# Mutations at the interface of a nanobody and an acylphosphatase

The starting design was a nanobody modelled against a helix and the adjoining strands of an acylphosphatase from Methylocystaceae. All structures and binding effects described here were predicted, not measured.

Target sequence: MRRKALRIIVSGRVQGVGFRAFLAHAAARLELSGFARNRGQDEVETLVAGEATALEDFARLARHGPPGARVESYREEEASAAEAGEAGFVVAPSV

Starting nanobody: QVQLQESGGGLVQPGGSLRLSCAASGSISEGFRMGWYRQTPGNQRELVATISSDGVTLYADSLKGRFTISRENAENTVYLQMNSLKPEDTAIYYCKYVPLGGSISAPDYWGQGTQVTVSS

Predicted complex (target, then binder):
Amino acid sequence: MRRKALRIIVSGRVQGVGFRAFLAHAAARLELSGFARNRGQDEVETLVAGEATALEDFARLARHGPPGARVESYREEEASAAEAGEAGFVVAPSV
Amino acid sequence: QVQLQESGGGLVQPGGSLRLSCAASGSISEGFRMGWYRQTPGNQRELVATISSDGVTLYADSLKGRFTISRENAENTVYLQMNSLKPEDTAIYYCKYVPLGGSISAPDYWGQGTQVTVSS
């Protein structure tokens, strides 16, 4: 099984709106491993690894976020699957 | 509104190559992801390759090393170089444009499709 990884950073009204839980639910459904965490006061960072189609679907969900979110900017970076860990998706400590 | 124009499809022998292009026009978002999906009769569209405005690529695992997606800087055009084509690659290839970020949920945009046929 070949795993790919993305790092996604969204900014805007993205903290305090259930964004990380939304991403955790999406990752579980899509069988992606990785994490989500708050960065500073206005960003959410998520790193996910898995099958390329699942990553594409995850990215589409992350662009919009849960109800109540307003994503004002969205950035992607290539990442290594090792950074996501081996299993599961966690909400990681804020940075 | 975004309009997509695909080109480059056609008939080719196994082992051959084709280069697809897709130009996006209209109200282009600052951030976006573009690329190709393909579809055979009776099946859903499947990912081939996409590239973001930040240059991040995703490829279907089965196509790695044979297909390369790229984009020109400052242009809203993406290219798919398809090498070592096999009969299994025969499909309609659809360009897709996805706006990223911004203040509202914009729809995904699809091209009309271009036929790629690889026959012995």

Numbering runs sequentially along each chain, and residues belong to the nanobody unless marked as the target's.

On the strands, Arg33 of CDR1 formed a salt bridge with target Glu76, Val56 of CDR2 lay across target Glu76 to Glu78, and framework Asp61 paired with target Lys4. On the helix, CDR3 gathered around target Arg63, with Asp108 bridging to both that residue and target Arg60. Each variant was made from the current lead and replaced it only if predicted to bind better.

## Ser52 to Phe, Leu100 to Val, Asp108 to Arg

Our model suggested that these mutations hindered recognition of the target. No reliable pose emerged. Arg108 put a positive charge where aspartate had paired with target Arg60 and Arg63, so repulsion was plausible, though its effect was not isolated.

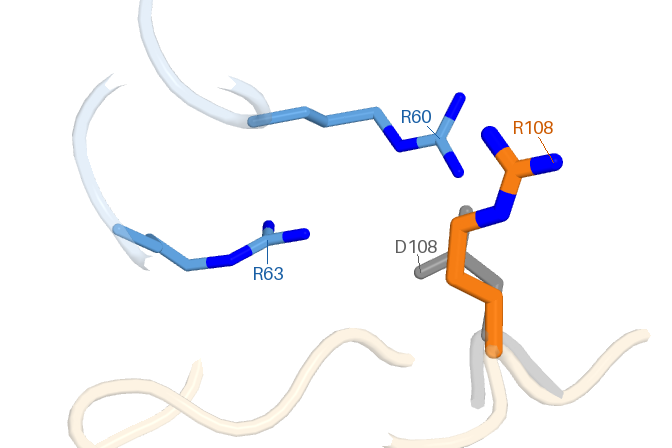
Asp108 to Arg on the earlier pose, with the old side chain gray, the new one orange, and target Arg60 and Arg63 blue. Throughout, dashed lines are the polar contacts of just the one model drawn; the text follows the consensus of the predictions, so the two can differ.

## Thr50 to Val, Leu58 to Ile

Following these CDR2 mutations, the nanobody was predicted to bind more weakly, and its placement became uncertain. Valine lacked the hydroxyl that had hydrogen-bonded to target Glu56, while isoleucine reshaped a side chain resting against target Leu6, Leu55 and Glu56. Either could have contributed.

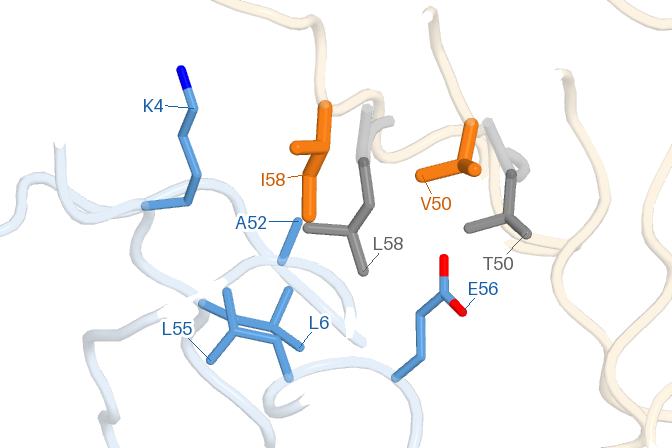
Leu58 to Ile and Thr50 to Val, with target Leu6, Leu55 and Glu56.

## Ser103 to Asp, Ala106 to Glu, Asp108 to Thr

Placed in the starting design, these CDR3 mutations shifted predicted binding very favorably, and the variant became the current lead. The pose moved. Glu106 gained a backbone hydrogen bond to target Arg60, which Asp103 and Thr108 only grazed, and the salt bridges of position 108 disappeared. Framework Tyr37 now met target Thr53 and hydrogen-bonded to target Glu56, while Thr50 lost its bond there and Leu58 left target Leu55. The gain may have come from this reseating as a whole.

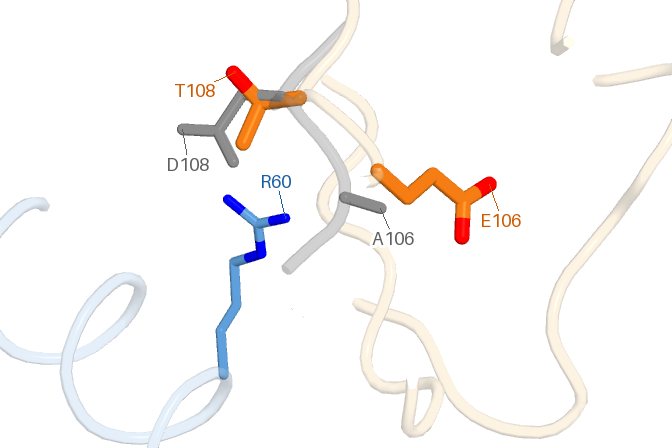
Asp108 to Thr and Ala106 to Glu on the new pose, with target Arg60.

## Val56 to Gly, Gly101 to Tyr, Asp103 to Tyr

Modelling suggested that this combination greatly hindered recognition, and gave no dependable pose. Glycine removed the side chain covering target Glu76 to Glu78, and the two tyrosines may have crowded CDR3 near target Arg60 and Arg63.

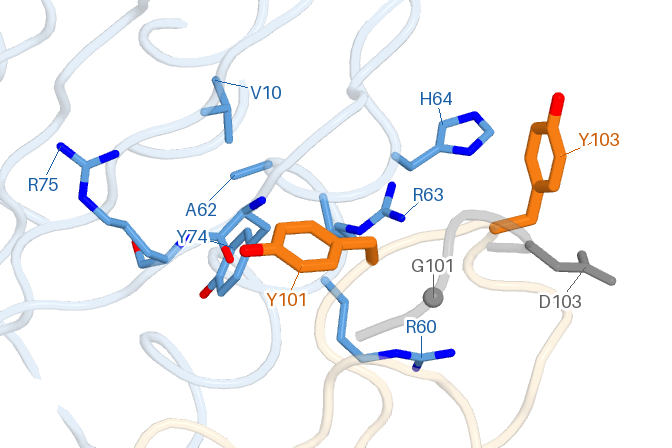
Gly101 to Tyr and Asp103 to Tyr on the earlier pose, with target Arg60, Arg63 and His64.

## Lys96 to Tyr, Pro99 to Leu, Thr108 to Ser

After these mutations, expected binding was much weaker, with no settled arrangement. In the current lead, Lys96 formed a salt bridge with target Glu56, and Pro99 held target Arg60 through packing and a backbone hydrogen bond. Losing the charge or the proline's rigidity could explain the decline.

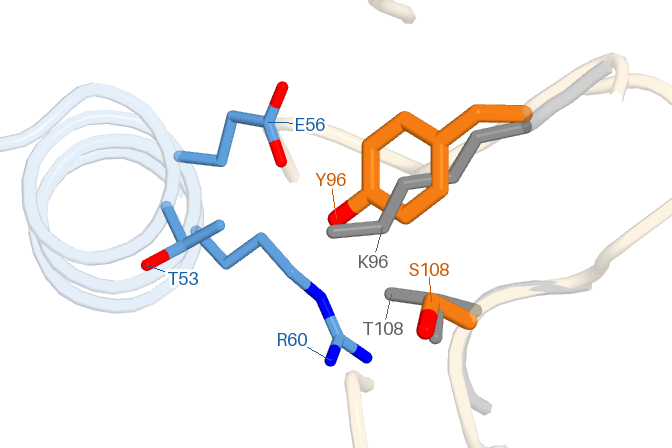
Lys96 to Tyr and Thr108 to Ser on the earlier pose, with target Thr53, Glu56 and Arg60.

## Thr50 to Lys, Ser52 to Tyr, Lys96 to Arg

In the current lead, these mutations shifted computed binding very unfavorably. The nanobody sat differently, with Lys50 against target Thr53, and Tyr52 lying on target Glu56 and Arg60 while hydrogen-bonding to target Asp57. These contacts apparently did not make up for Ser52's hydrogen bond to target Glu76 and Lys96's salt bridge. Arg96 kept the charge but found no steady partner.

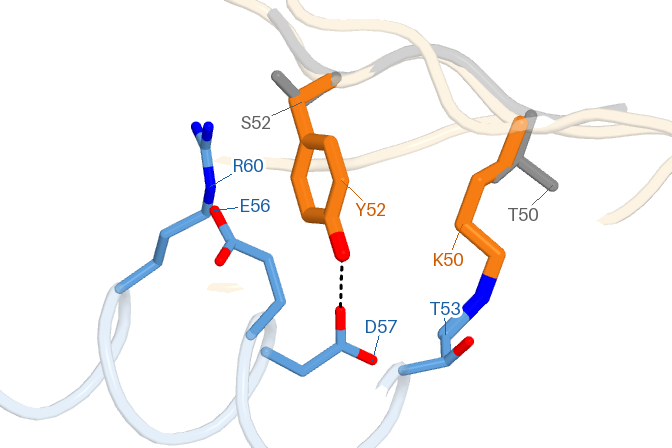
Ser52 to Tyr and Thr50 to Lys on the new pose, with target Thr53, Glu56, Asp57 and Arg60.

## Arg33 to Tyr

Our model suggested that this mutation alone severely hindered recognition. The complex could not be placed reliably, probably because a neutral ring could not replace arginine's salt bridge to target Glu76.

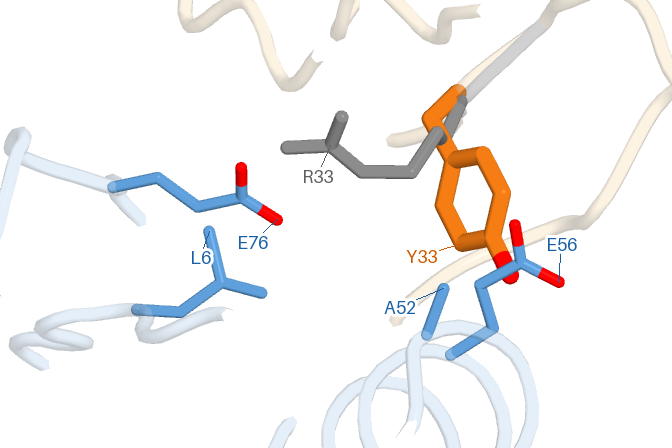
Arg33 to Tyr on the earlier pose, with target Glu56 and Glu76.

## Ser52 to Arg, Thr57 to Ala, Tyr59 to Trp

With these CDR2 mutations, the nanobody was predicted to bind far more weakly and lacked a credible pose. Arginine might have complemented target Glu76, but was perhaps too long for the site where serine had bonded to it. Thr57 had only brushed target Glu78, and Tyr59 had made a backbone hydrogen bond to target Lys4.

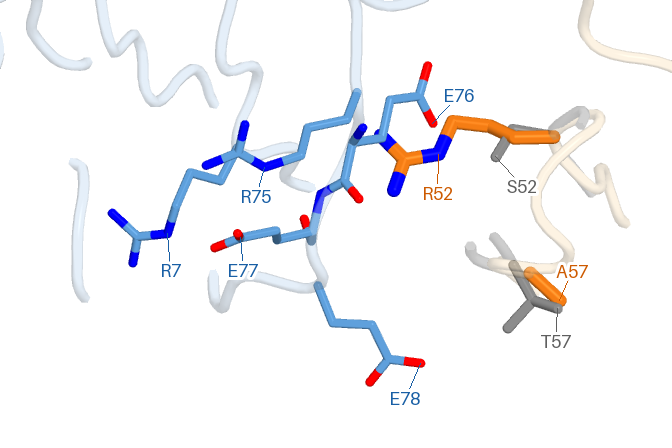
Ser52 to Arg and Thr57 to Ala on the earlier pose, with target Arg75 to Glu78.

## Gly101 to Asp, Gly102 to Gln

Introduced into the current lead, this pair moved predicted binding sharply downward, leaving the pose unresolved. Gly101 had skimmed target Arg63, and Gly102 had made a backbone hydrogen bond to target His64. Glycine permits turns that other residues strain to adopt, and the loop may have needed that freedom.

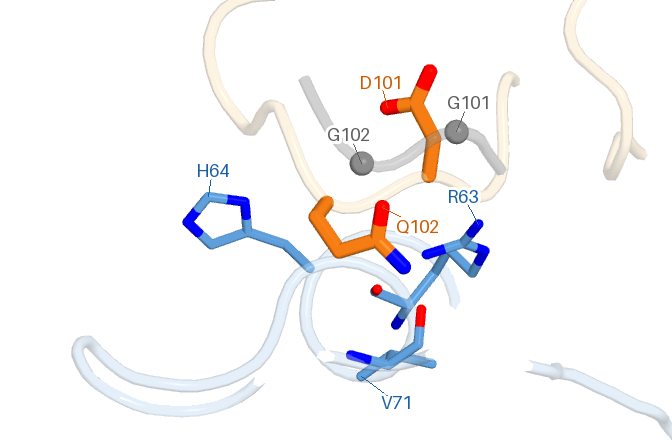
Gly101 to Asp and Gly102 to Gln on the earlier pose, with target Arg63, His64 and Val71.

## Asp103 to Asn

The model indicated that this mutation enhanced recognition, and it was carried forward. Both the acid and the neutral amide made only marginal contact with target Arg60, and Tyr37 lost its packing against target Glu56. The contacts did not explain the gain.

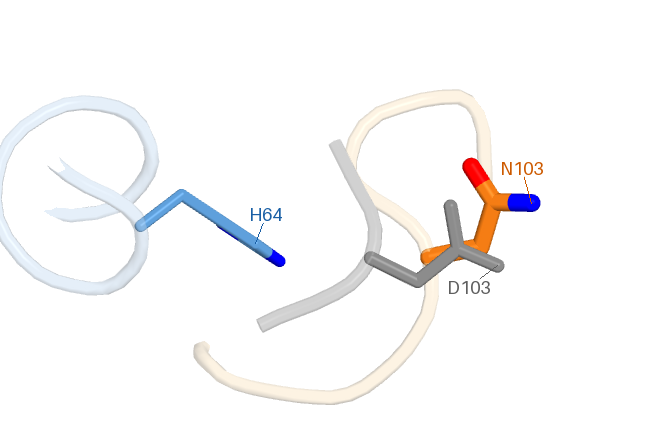
Asp103 to Asn, with target His64.

## Thr50 to His, Val56 to Gln, Ile104 to Glu

Following these mutations, modelled binding was much weaker, and no trustworthy pose remained. Val56 had covered the target's strand, and Ile104 had rested on target Leu61 and His64. Making both polar probably cost packing, although the bulkier His50 near target Glu56 could also have mattered.

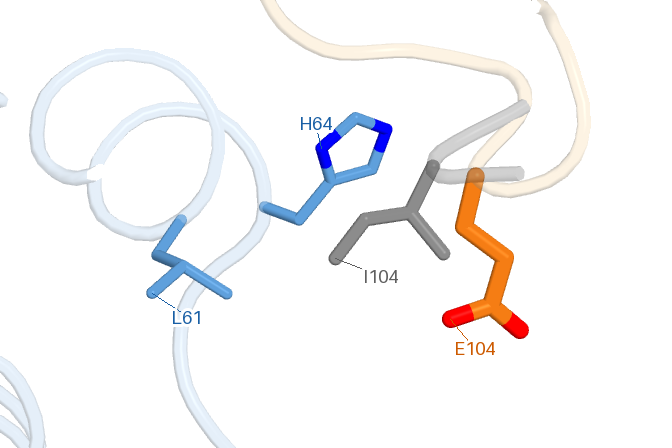
Ile104 to Glu on the earlier pose, with target Leu61 and His64.

## Ile104 to Leu, Thr108 to Asp

Added to the current lead, these mutations shifted predicted binding favorably, and both were kept. Leu104 retained the backbone hydrogen bond to target Arg60 and the contacts with target Leu61 and His64, and now also packed against that arginine. The restored Asp108 formed a salt bridge with target Arg60, despite lying near acidic target Glu56 and Asp57. A closer grip on the arginine, from either mutation or both, may have outweighed the repulsion.

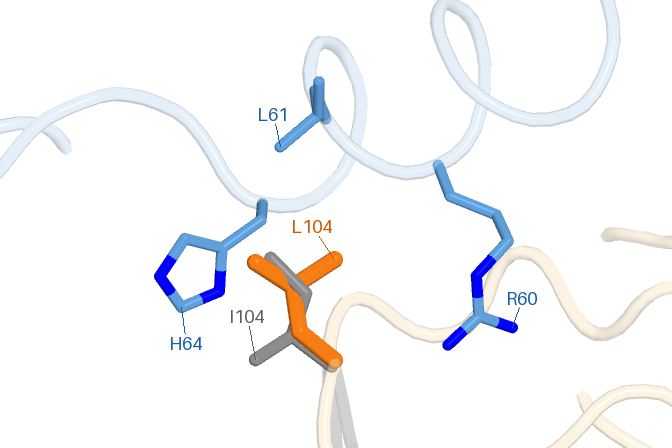
Ile104 to Leu, with target Arg60, Leu61 and His64.

## Arg33 to Ile

Our model suggested that this mutation greatly impaired recognition, with no clear pose. Isoleucine, like tyrosine before it, could not pair with target Glu76, strengthening the inference that this salt bridge anchored the nanobody.

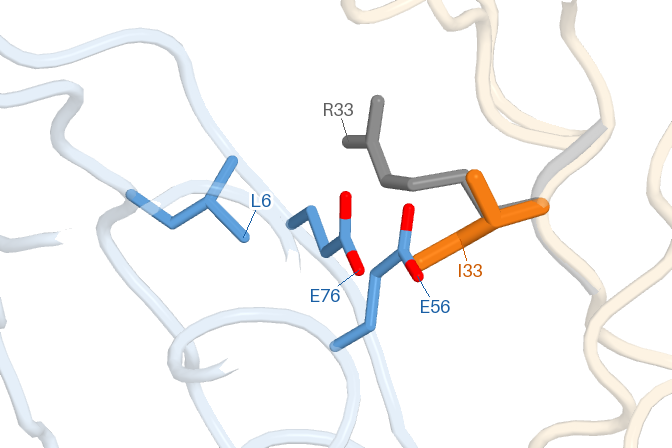
Arg33 to Ile on the earlier pose, with target Leu6, Glu56 and Glu76.

## Leu100 to Lys, Gly102 to Ser

After these mutations, the nanobody was expected to bind far more weakly and could not be positioned with confidence. Leu100 had nestled among target Ala59, Arg60 and Tyr74, where lysine would bring positive charge close to arginines. Serine may also have disturbed the turn at target His64.

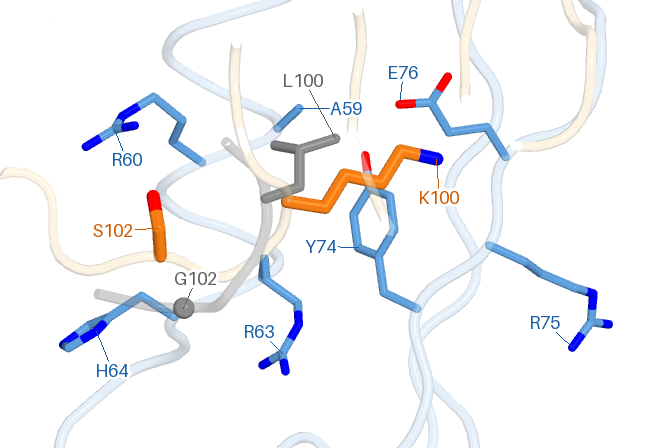
Leu100 to Lys and Gly102 to Ser on the earlier pose, with target Arg60, Arg63, His64 and Tyr74.

## Val56 to Phe, Leu100 to Val, Leu104 to Val

Placed in the current lead, these mutations shifted computed binding very unfavorably, and the pose was uncertain. All three positions stayed hydrophobic, suggesting that size and shape mattered. The valines may have fallen short of the target's helix, or phenylalanine may have crowded its strand.

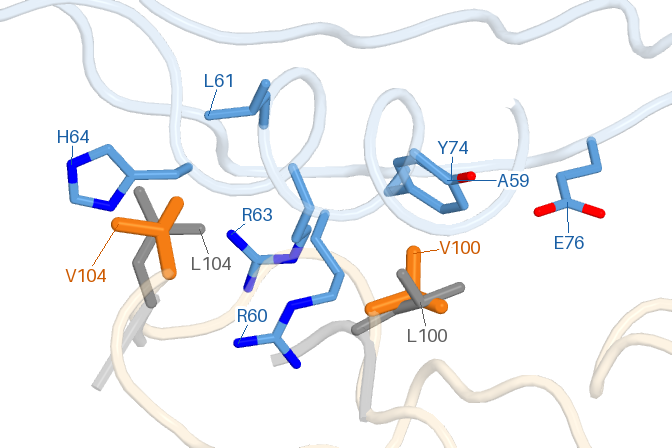
Leu100 to Val and Leu104 to Val on the earlier pose, with target Ala59, Arg60, Leu61, His64 and Tyr74.

## Lys96 to His, Gly101 to Tyr

Modelling indicated that this pair strongly hindered recognition and yielded no reliable complex. Histidine, shorter and mostly neutral, was unlikely to preserve the salt bridge to target Glu56. Tyrosine may have disrupted the backbone hydrogen bond that Gly101 now made to target Arg63.

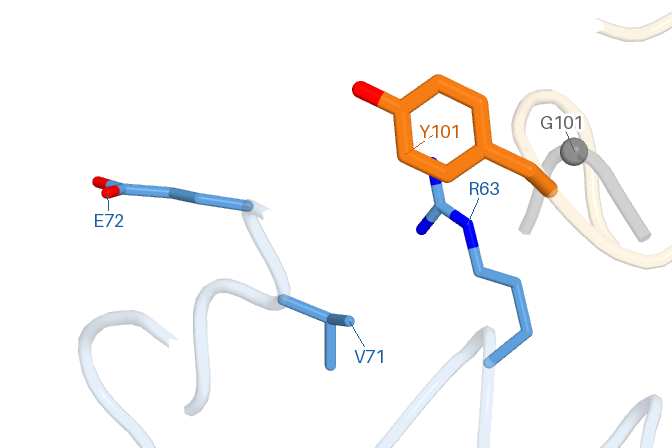
Gly101 to Tyr on the earlier pose, with target Arg63, Val71 and Glu72.

## Asp108 to Gly

Following this mutation, predicted binding was much weaker, without a dependable pose. Glycine removed the salt bridge to target Arg60. Because threonine had served here in earlier leads without that bridge, added backbone flexibility may also have contributed.

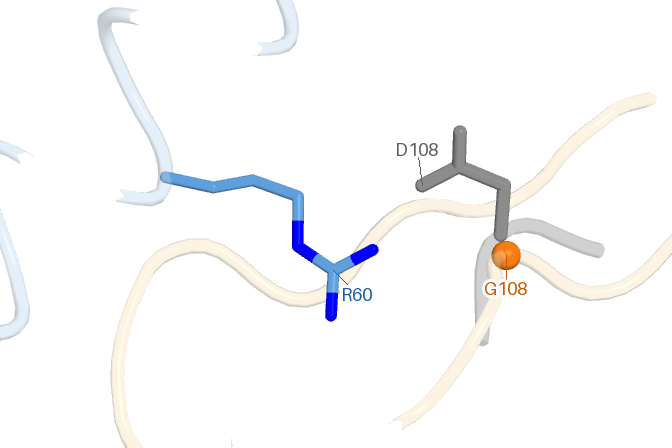
Asp108 to Gly, with target Arg60.

## The final design

The best design carried Ser103 to Asn, Ile104 to Leu and Ala106 to Glu, with position 108 back at its original aspartate. It was predicted to bind far better than the starting design, through a confidently modelled interface.

Final nanobody: QVQLQESGGGLVQPGGSLRLSCAASGSISEGFRMGWYRQTPGNQRELVATISSDGVTLYADSLKGRFTISRENAENTVYLQMNSLKPEDTAIYYCKYVPLGGNLSEPDYWGQGTQVTVSS

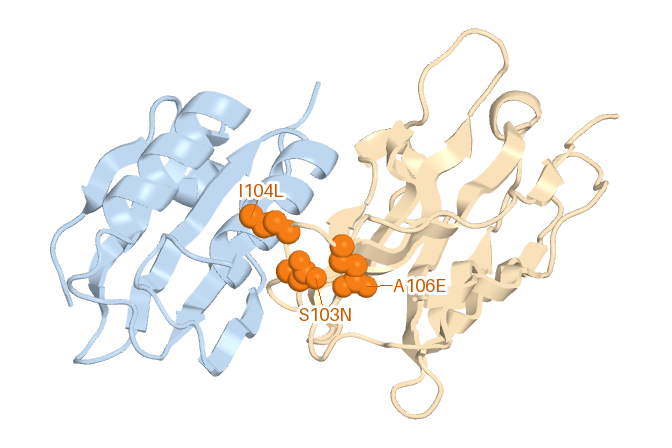
The final complex, with the target pale blue, the nanobody pale orange, and side chains that differ from the start as orange spheres.

## What the target wants from a binder

The predictions favored complementary charges: Arg33 for target Glu76, Lys96 for target Glu56, and Asp108 for target Arg60. Single mutations supported Arg33 and Asp108, whereas Lys96 was changed only in combinations. Asp61 paired with target Arg2 and Lys4, and Tyr37 hydrogen-bonded to target Glu56, but neither was varied.

Along the helix, the predictions favored a CDR3 making backbone hydrogen bonds to target Arg60, Arg63 and His64, with leucines at 100 and 104, glycines at 101 and 102, and asparagine over aspartate at 103. Along the strand, they favored a small hydrogen-bonding Ser52 and a compact, nonpolar Val56.

They argued against uncharged replacements for Arg33 and against glycine at 108. With less certainty, since the mutations came in groups, they also disfavored bulk at 52, side chains on the glycine pair, and charged or shorter residues in place of the two leucines.